# Nanobody mutations at a DUF2218 binding site

A tryptophan sits in a strand of the target, flanked by acidic residues. The target is a DUF2218 domain-containing protein from Actinomycetes, and the binder is a nanobody. All structures and binding effects here are computed rather than measured.

Target sequence: MESRSQITTERSARYVKQLCEHLGRRIEAEWDQGGGRLTFAFGTCELQATPGALTLHARAGDEESLARIEDVVGRHLERFGGRDELVVTWQRDGQSAGP

Starting nanobody: QVQLVESGGGPVEAGGSLRLSCAASGRTFSTYSMAWFRQAPGKEREFLSVLMRGGDNPSIADSVKGRFTMSRDPAKITVYLQMNGLKPEDTAVYYCAARKPRRAVYGRSPENYDDWGQGTQVTVSS

A model of the two together, with the target as the first chain:
Amino acid sequence: MESRSQITTERSARYVKQLCEHLGRRIEAEWDQGGGRLTFAFGTCELQATPGALTLHARAGDEESLARIEDVVGRHLERFGGRDELVVTWQRDGQSAGP
Amino acid sequence: QVQLVESGGGPVEAGGSLRLSCAASGRTFSTYSMAWFRQAPGKEREFLSVLMRGGDNPSIADSVKGRFTMSRDPAKITVYLQMNGLKPEDTAVYYCAARKPRRAVYGRSPENYDDWGQGTQVTVSS
């Protein structure tokens, strides 16, 4: 199951670093100027930093795990981007439509 | 540890292309982040690209963006660096490097990589 978010910001690389350093105290986290990757026990979140945008791509084996990643990543980014009034909105992929 | 062997280097004319390969002994690229670096004579080692563990999207240095691409063969334990539009300034020893997953790591610093190949020479003539 997958979920995506795109956030308009001029500080995308800064937020990637901040998120990966913070969560990387507890989980595997790797980053650079172009993006990052967070590895949870229950799924993953990739980050891409481009001019003007931060793109998030969460993956998990089930809906509960996916929702947990969305919540953790989204809450932390919104806290870090408080002065930018960041809002993280997730779009679930149609992959769950079944056969 | 993983043992890495680069190949595919050699002389090439400006404007030409090369594809470098990096093969691992064993089974374990799936558990490593894999990167390419280069070092020109008298210069420090320069980051080129990385595929983070389990990821599909390489991060590529701005200096080579649009000319170099990195890929992984899912059927083999090999990563590639495709180099197009080569310039004399690209002359260097090219290194493959591997890093185990760990908490909070910056992926472009050579000191964060534990396993290195011997390097392969690329020489671009004008």
């Amino acid at each position: 199951m997958e979920s995506r978010s795109q956030i308009t910001t001029e500080r995308s690389a800064r937020y990637v670093k901040q998120l990966c350093e913070h969560l990387g105290r507890r989980i595997e986290a790797e980053w650079d100027q172009g993006g990052g990757r967070l590895t949870f026990a229950f799924g993953t979140c990739e980050l891409q930093a481009t001019p003007g945008a931060l793109t998030l791509h969460a993956r998990a084996g089930d809906e509960e795990s996916l929702a947990r990643i969305e919540d953790v990543v989204g809450r932390h980014l919104e806290r870090f981007g408080g002065r930018d009034e960041l809002v993280v909105t997730w779009q679930r992929d149609g992959q769950s439509a079944g056969p | 540890q993983v043992q890495l062997v680069e190949s595919g280097g050699g002389p090439v004319e400006a404007g030409g292309s090369l594809r470098l390969s990096c093969a691992a002994s064993g089974r374990t690229f799936s558990t490593y982040s894999m990167a390419w670096f280069r070092q020109a004579p008298g210069k420090e080692r320069e980051f080129l690209s990385v595929l983070m563990r389990g990821g599909d999207n390489p991060s590529i240095a701005d200096s080579v963006k649009g000319r170099f691409t990195m890929s992984r063969d899912p059927a083999k334990i090999t990563v590639y660096l495709q180099m197009n539009g080569l310039k004399p300034e690209d002359t260097a020893v090219y290194y493959c490097a591997a890093r185990k997953p760990r908490r909070a790591v910056y992926g472009r610093s050579p000191e964060n990589y534990d396993d290195w190949g011997q390097g392969t020479q690329v020489t671009v003539s004008s």

Numbering runs sequentially along each chain. The nanobody's CDR3 loop pairs backbone to backbone with target Ala29 and Trp31, while CDR1 and CDR2 meet nearby side chains. Each variant mutates the running best, initially the starting nanobody, and is compared with it.

## 1. Variant Y106L

How does predicted binding shift, if at all, with Y106L?

Result: It shifts sharply downward. Tyr106 in CDR3 lies against target Trp31, Asp32 and Gln33 and hydrogen-bonds to Gln33. Leucine has neither ring nor hydroxyl, and the variant yields no reliable pose.

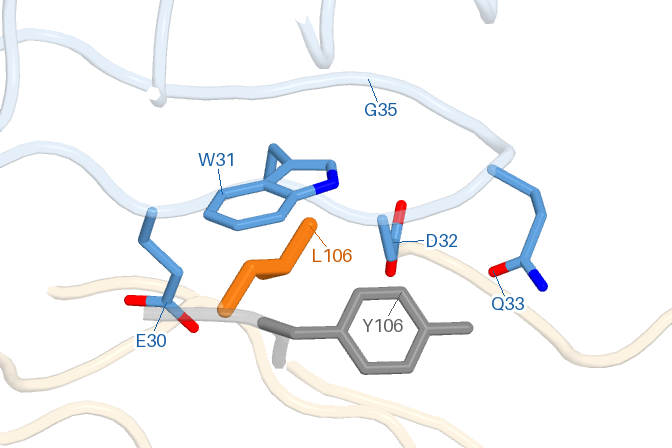
Y106L overlaid on the earlier pose near target Trp31, Asp32 and Gln33, with the old side chain gray, the new one orange and target residues blue. These views use one predicted model apiece and draw its polar contacts as dashes; the description keeps to bonds found in a majority of the models.

## 2. Variant G55M

Is the effect of G55M on predicted affinity positive, negative or null?

Result: Positive. Gly55 in CDR2 only grazes target Arg37 and Glu46. Methionine rests against both, probably covering their nonpolar stems, and binder Met52 gains contact with target Asp32. This becomes the running best.

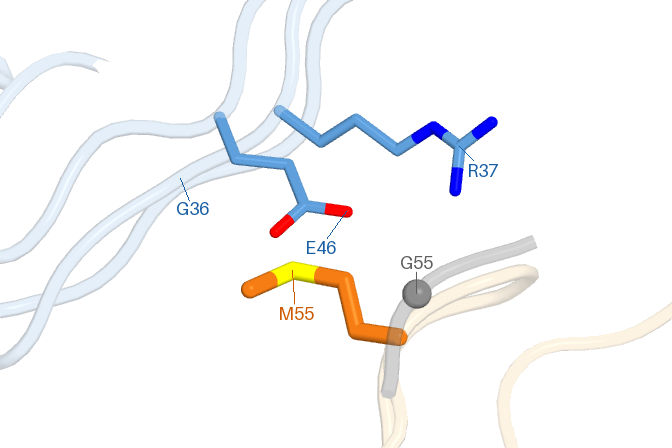
G55M beside target Gly36, Arg37 and Glu46.

## 3. Variant A104F, V105I

Is combining A104F and V105I neutral for predicted binding?

Result: No, it is strongly detrimental. In CDR3, Phe104 adds contacts with target Cys20, Glu21 and Trp31, and Ile105 keeps valine's contacts. However, position 104's backbone hydrogen bond moves from target Gly24 to Ala29, while binder Arg102 loses its own to Ala29. The added bulk may displace the loop, though neither mutation is tested alone.

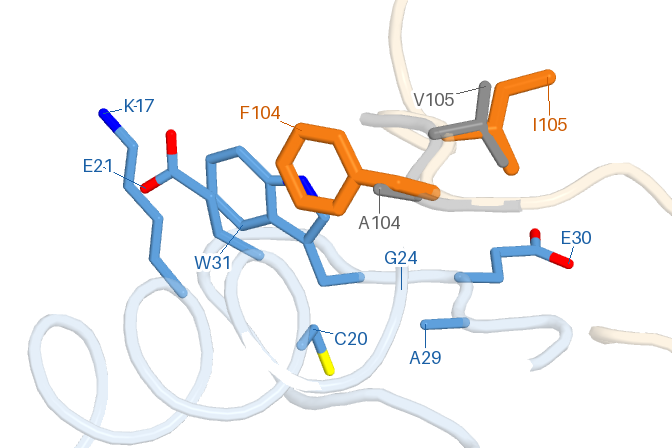
A104F and V105I near target Cys20, Glu21, Gly24, Ala29 and Trp31.

## 4. Variant S33K

Does S33K weaken the predicted interaction?

Result: Yes, severely. Ser33 in CDR1 hydrogen-bonds to target Glu30. Lysine offers a complementary charge, yet no dependable pose emerges, perhaps because it is too long for the space.

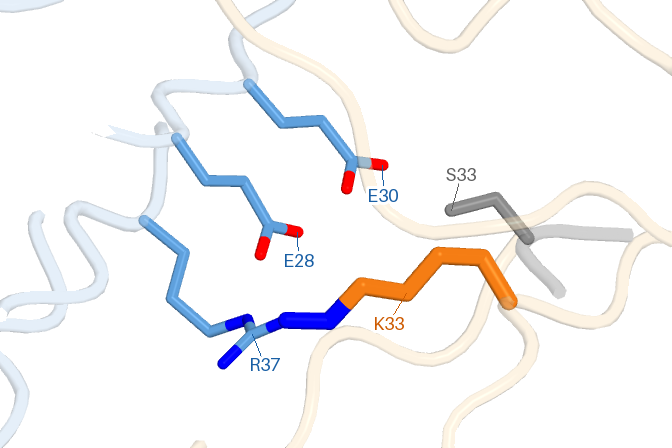
S33K near target Glu28, Glu30 and Arg37.

## 5. Variant P101Y

Which way, if either, does P101Y move modelled binding?

Result: Far downward. Tyrosine touches target Glu28 as proline does, but binder Val105 loses contact with target Glu30. These small changes hardly explain the drop; proline's rigidity may help shape CDR3.

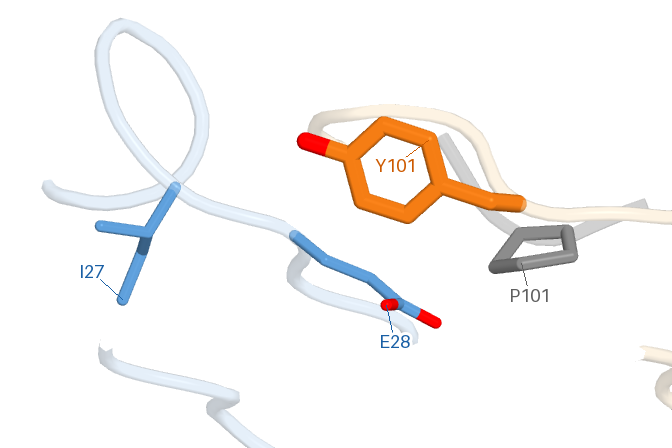
P101Y beside target Ile27 and Glu28.

## 6. Variant S59I, Y106R

Is the joint effect of S59I and Y106R on computed affinity positive, negative or null?

Result: Strongly negative. Ile59 in CDR2 trades serine's hydrogen bond to target Asp32 for packing against Asp32, Gly34 and Gly35. Arg106 still touches target Trp31 and forms a salt bridge with Asp32, but both it and binder Arg108 lose hydrogen bonds to target Gln33. The new charge pair apparently cannot offset the losses, and the mutations' effects cannot be separated.

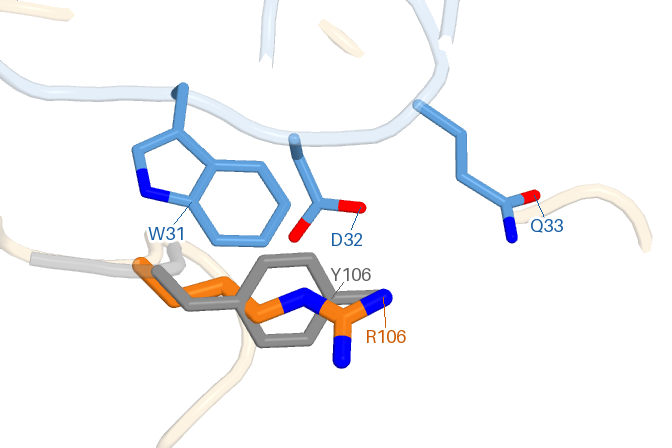
Y106R beside target Trp31, Asp32 and Gln33.

## 7. Variant Y106F

Is Y106F a neutral change for predicted binding?

Result: No, it is detrimental. Phenylalanine preserves the packing against target Trp31, Asp32 and Gln33 but cannot hydrogen-bond to Gln33, and binder Val105 slips off target Glu30. The decline is milder than with leucine, suggesting that ring and hydroxyl both contribute.

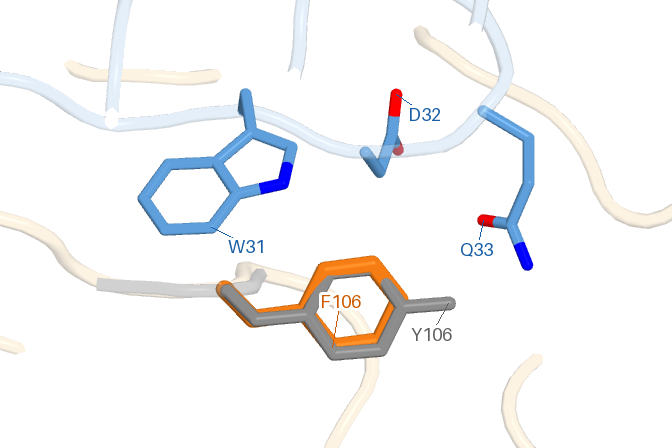
Y106F against target Trp31, Asp32 and Gln33.

## 8. Variant R108H

Does R108H weaken the modelled interaction?

Result: Yes, greatly. Arg108 in CDR3 forms a salt bridge with target Asp32 and a hydrogen bond with Gln33. Histidine, shorter and mostly uncharged, contacts and hydrogen-bonds to Asp32 alone, and binder Tyr106 stops packing against target Gln33. Arginine's reach and charge both seem useful.

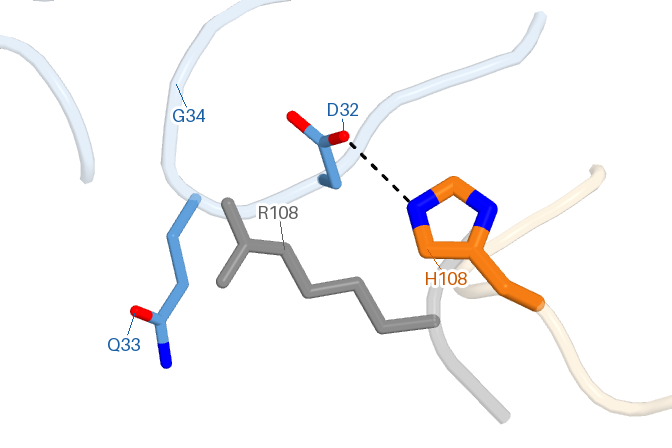
R108H near target Asp32, Gln33 and Gly34.

## 9. Variant M55G, R102K

How does predicted binding shift, if at all, with M55G and R102K?

Result: It falls steeply. Restoring Gly55 gives up the packing against target Arg37 and Glu46, undoing the earlier gain. Lys102 in CDR3 keeps the positive charge but lacks Arg102's backbone hydrogen bond to target Ala29. It may add to the cost, but is not tested alone.

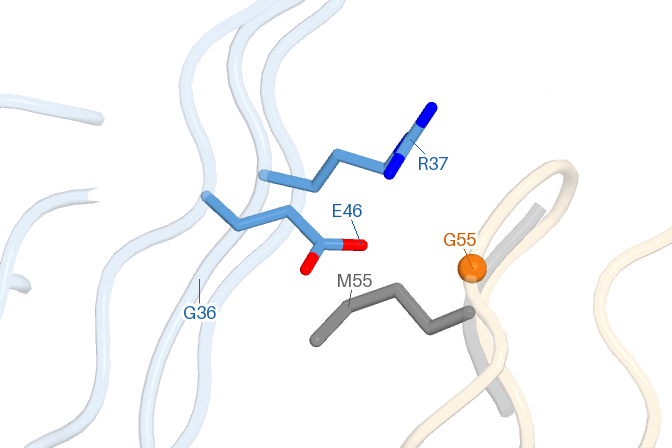
M55G near target Gly36, Arg37 and Glu46.

## 10. Variant G107E

Is the effect of G107E on expected affinity positive, negative or null?

Result: Strongly negative. Gly107 in CDR3 hydrogen-bonds to target Trp31, backbone to backbone. Glutamate gives no trustworthy pose, plausibly because it brings bulk and negative charge close to target Glu30 and Asp32.

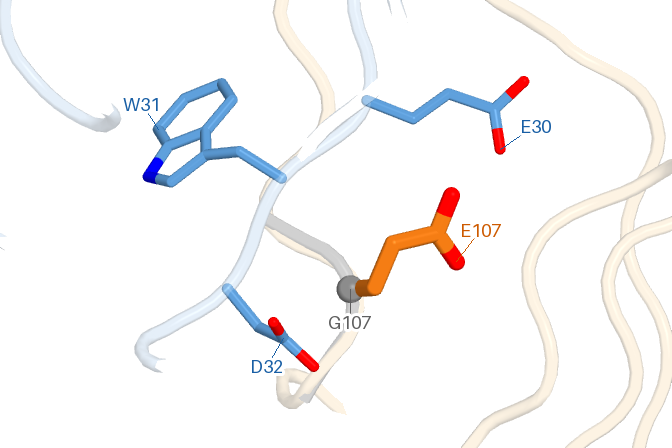
G107E near target Glu30, Trp31 and Asp32.

## 11. Variant V50G, R103N

Are V50G and R103N together neutral for predicted binding?

Result: No, they are highly detrimental. Val50 in CDR2 only brushes target Glu30 and Asp32, while Arg103 in CDR3 lies along target Gly24, Arg25 and Arg26, hydrogen-bonding to the Arg25 backbone. The variant has no reliable pose. Asparagine's shorter reach, lost support from valine, or both could be responsible.

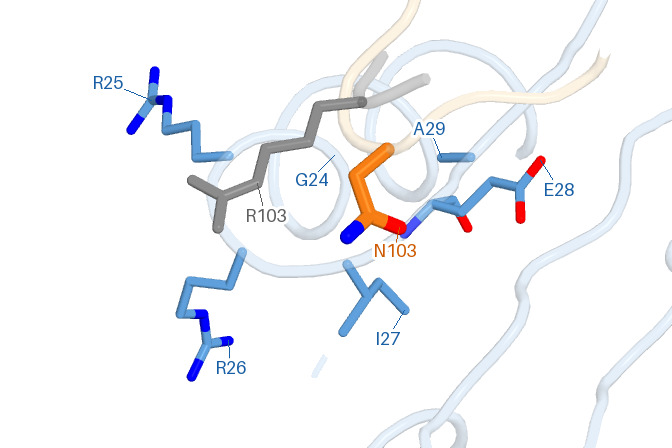
R103N near target Gly24 through Ala29.

## 12. Variant M52F, G107A

Do M52F and G107A weaken the predicted interaction?

Result: No, it tightens. Phe52 in CDR2 keeps methionine's contacts with target Glu30, Trp31 and Gly36, exchanging Asp32 for Gly35; a flat ring may suit this glycine-rich surface. Ala107 retains the backbone bond to target Trp31, and binder Arg53 gains a hydrogen bond involving backbone with target Glu30. Neither mutation can be credited alone, and both enter the running best.

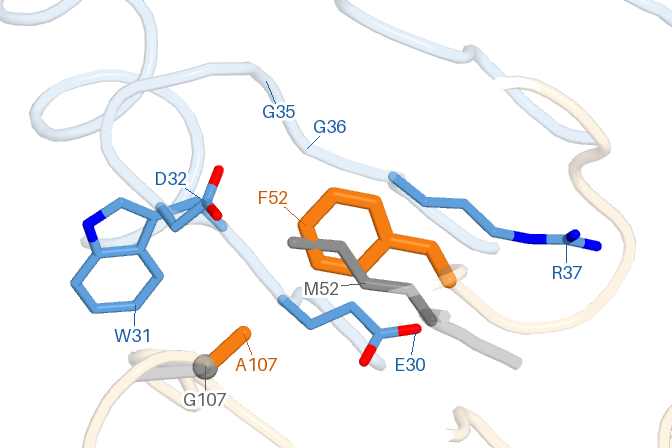
M52F and G107A near target Glu30, Trp31, Gly35 and Gly36.

## 13. Variant Y106G

What shift, if any, does Y106G cause in computed binding?

Result: A large downward one. Glycine removes the side chain that covers target Trp31, Asp32 and Gln33, and no credible pose remains. This again suggests that the ring anchors CDR3.

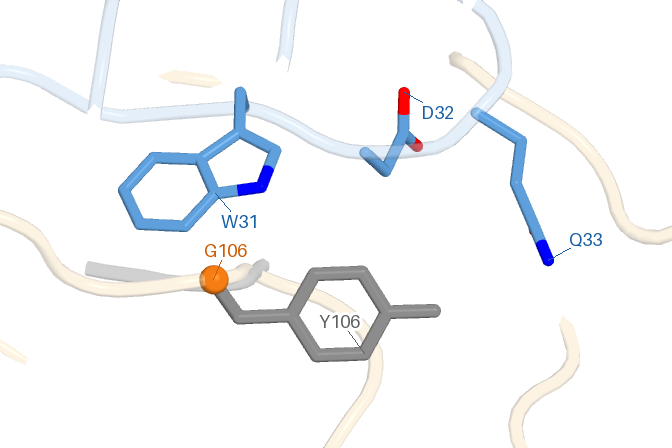
Y106G near target Trp31, Asp32 and Gln33.

## 14. Variant R103A

Is the effect of R103A on predicted affinity positive, negative or null?

Result: Negative. Alanine gives up the packing against target Arg25 and Arg26 and the hydrogen bond to the Arg25 backbone. Binder Arg53 also loses its bond to target Glu30. Arginine's length probably lets it reach this helix despite the like charges there.

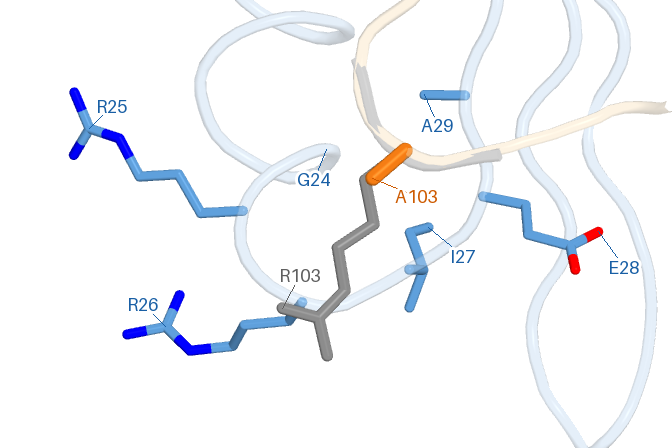
R103A near target Gly24 through Ala29.

## 15. Variant R99Y

Is R99Y neutral as far as modelled binding goes?

Result: No, it is beneficial. Tyrosine in CDR3 replaces arginine's salt bridge to target Glu30 with a hydrogen bond and still packs there. Binder Pro101 moves its contact from target Glu28 to Glu30, while binder Arg53 loses its bond to Glu30. The contacts do not clearly explain the gain, though a stiffer side chain may fit better. This becomes the running best.

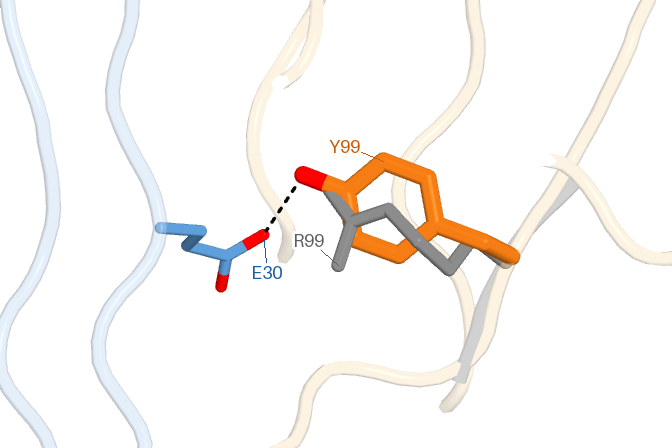
R99Y beside target Glu30.

## 16. Variant N57G

Does N57G weaken the predicted interaction?

Result: No, it is essentially unaffected. Asn57 in CDR2 scarcely reaches target Gln48, and glycine makes no lasting contact, so little seems to be at stake. The running best keeps Asn57.

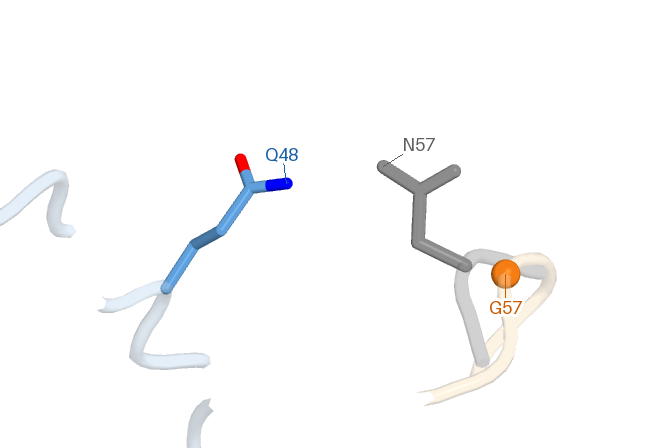
N57G near target Gln48.

## The best design

The best design carries M52F, G55M, R99Y and G107A. It is predicted to bind far better than the starting nanobody, with a confidently modelled interface.

Final sequence: QVQLVESGGGPVEAGGSLRLSCAASGRTFSTYSMAWFRQAPGKEREFLSVLFRGMDNPSIADSVKGRFTMSRDPAKITVYLQMNGLKPEDTAVYYCAAYKPRRAVYARSPENYDDWGQGTQVTVSS

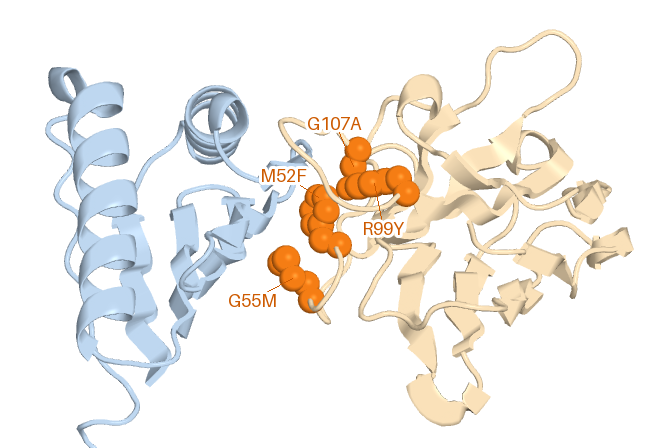
The final complex, with the target pale blue, the binder pale orange and the side chains that differ from the start as orange spheres.

## What this target wants

The predictions favor a CDR3 that pairs its backbone with target Ala29 and Trp31. Along that loop, they prefer tyrosine's ring and hydroxyl at 106, a long positive arginine at 108 for target Asp32 and Gln33, and arginine at 103 to reach the helix backbone. Pro101 and Arg102 appear worth keeping, as do small residues at 104 and 107.

Target Glu30 is best served in these models by neutral hydrogen-bonding partners, binder Ser33 and Tyr99. In CDR2, the favored design has methionine at 55 against target Glu46 and phenylalanine at 52, the latter tested only alongside Ala107. It retains binder Arg53 opposite target Glu28 and binder Ser59 opposite target Asp32, while position 57 seems to matter little.

The predictions argue against enlarging binder positions 104 and 105 together, putting glutamate at 107, shortening the arginines at 103 and 108, or adding positive charge simply because an acidic target residue is nearby.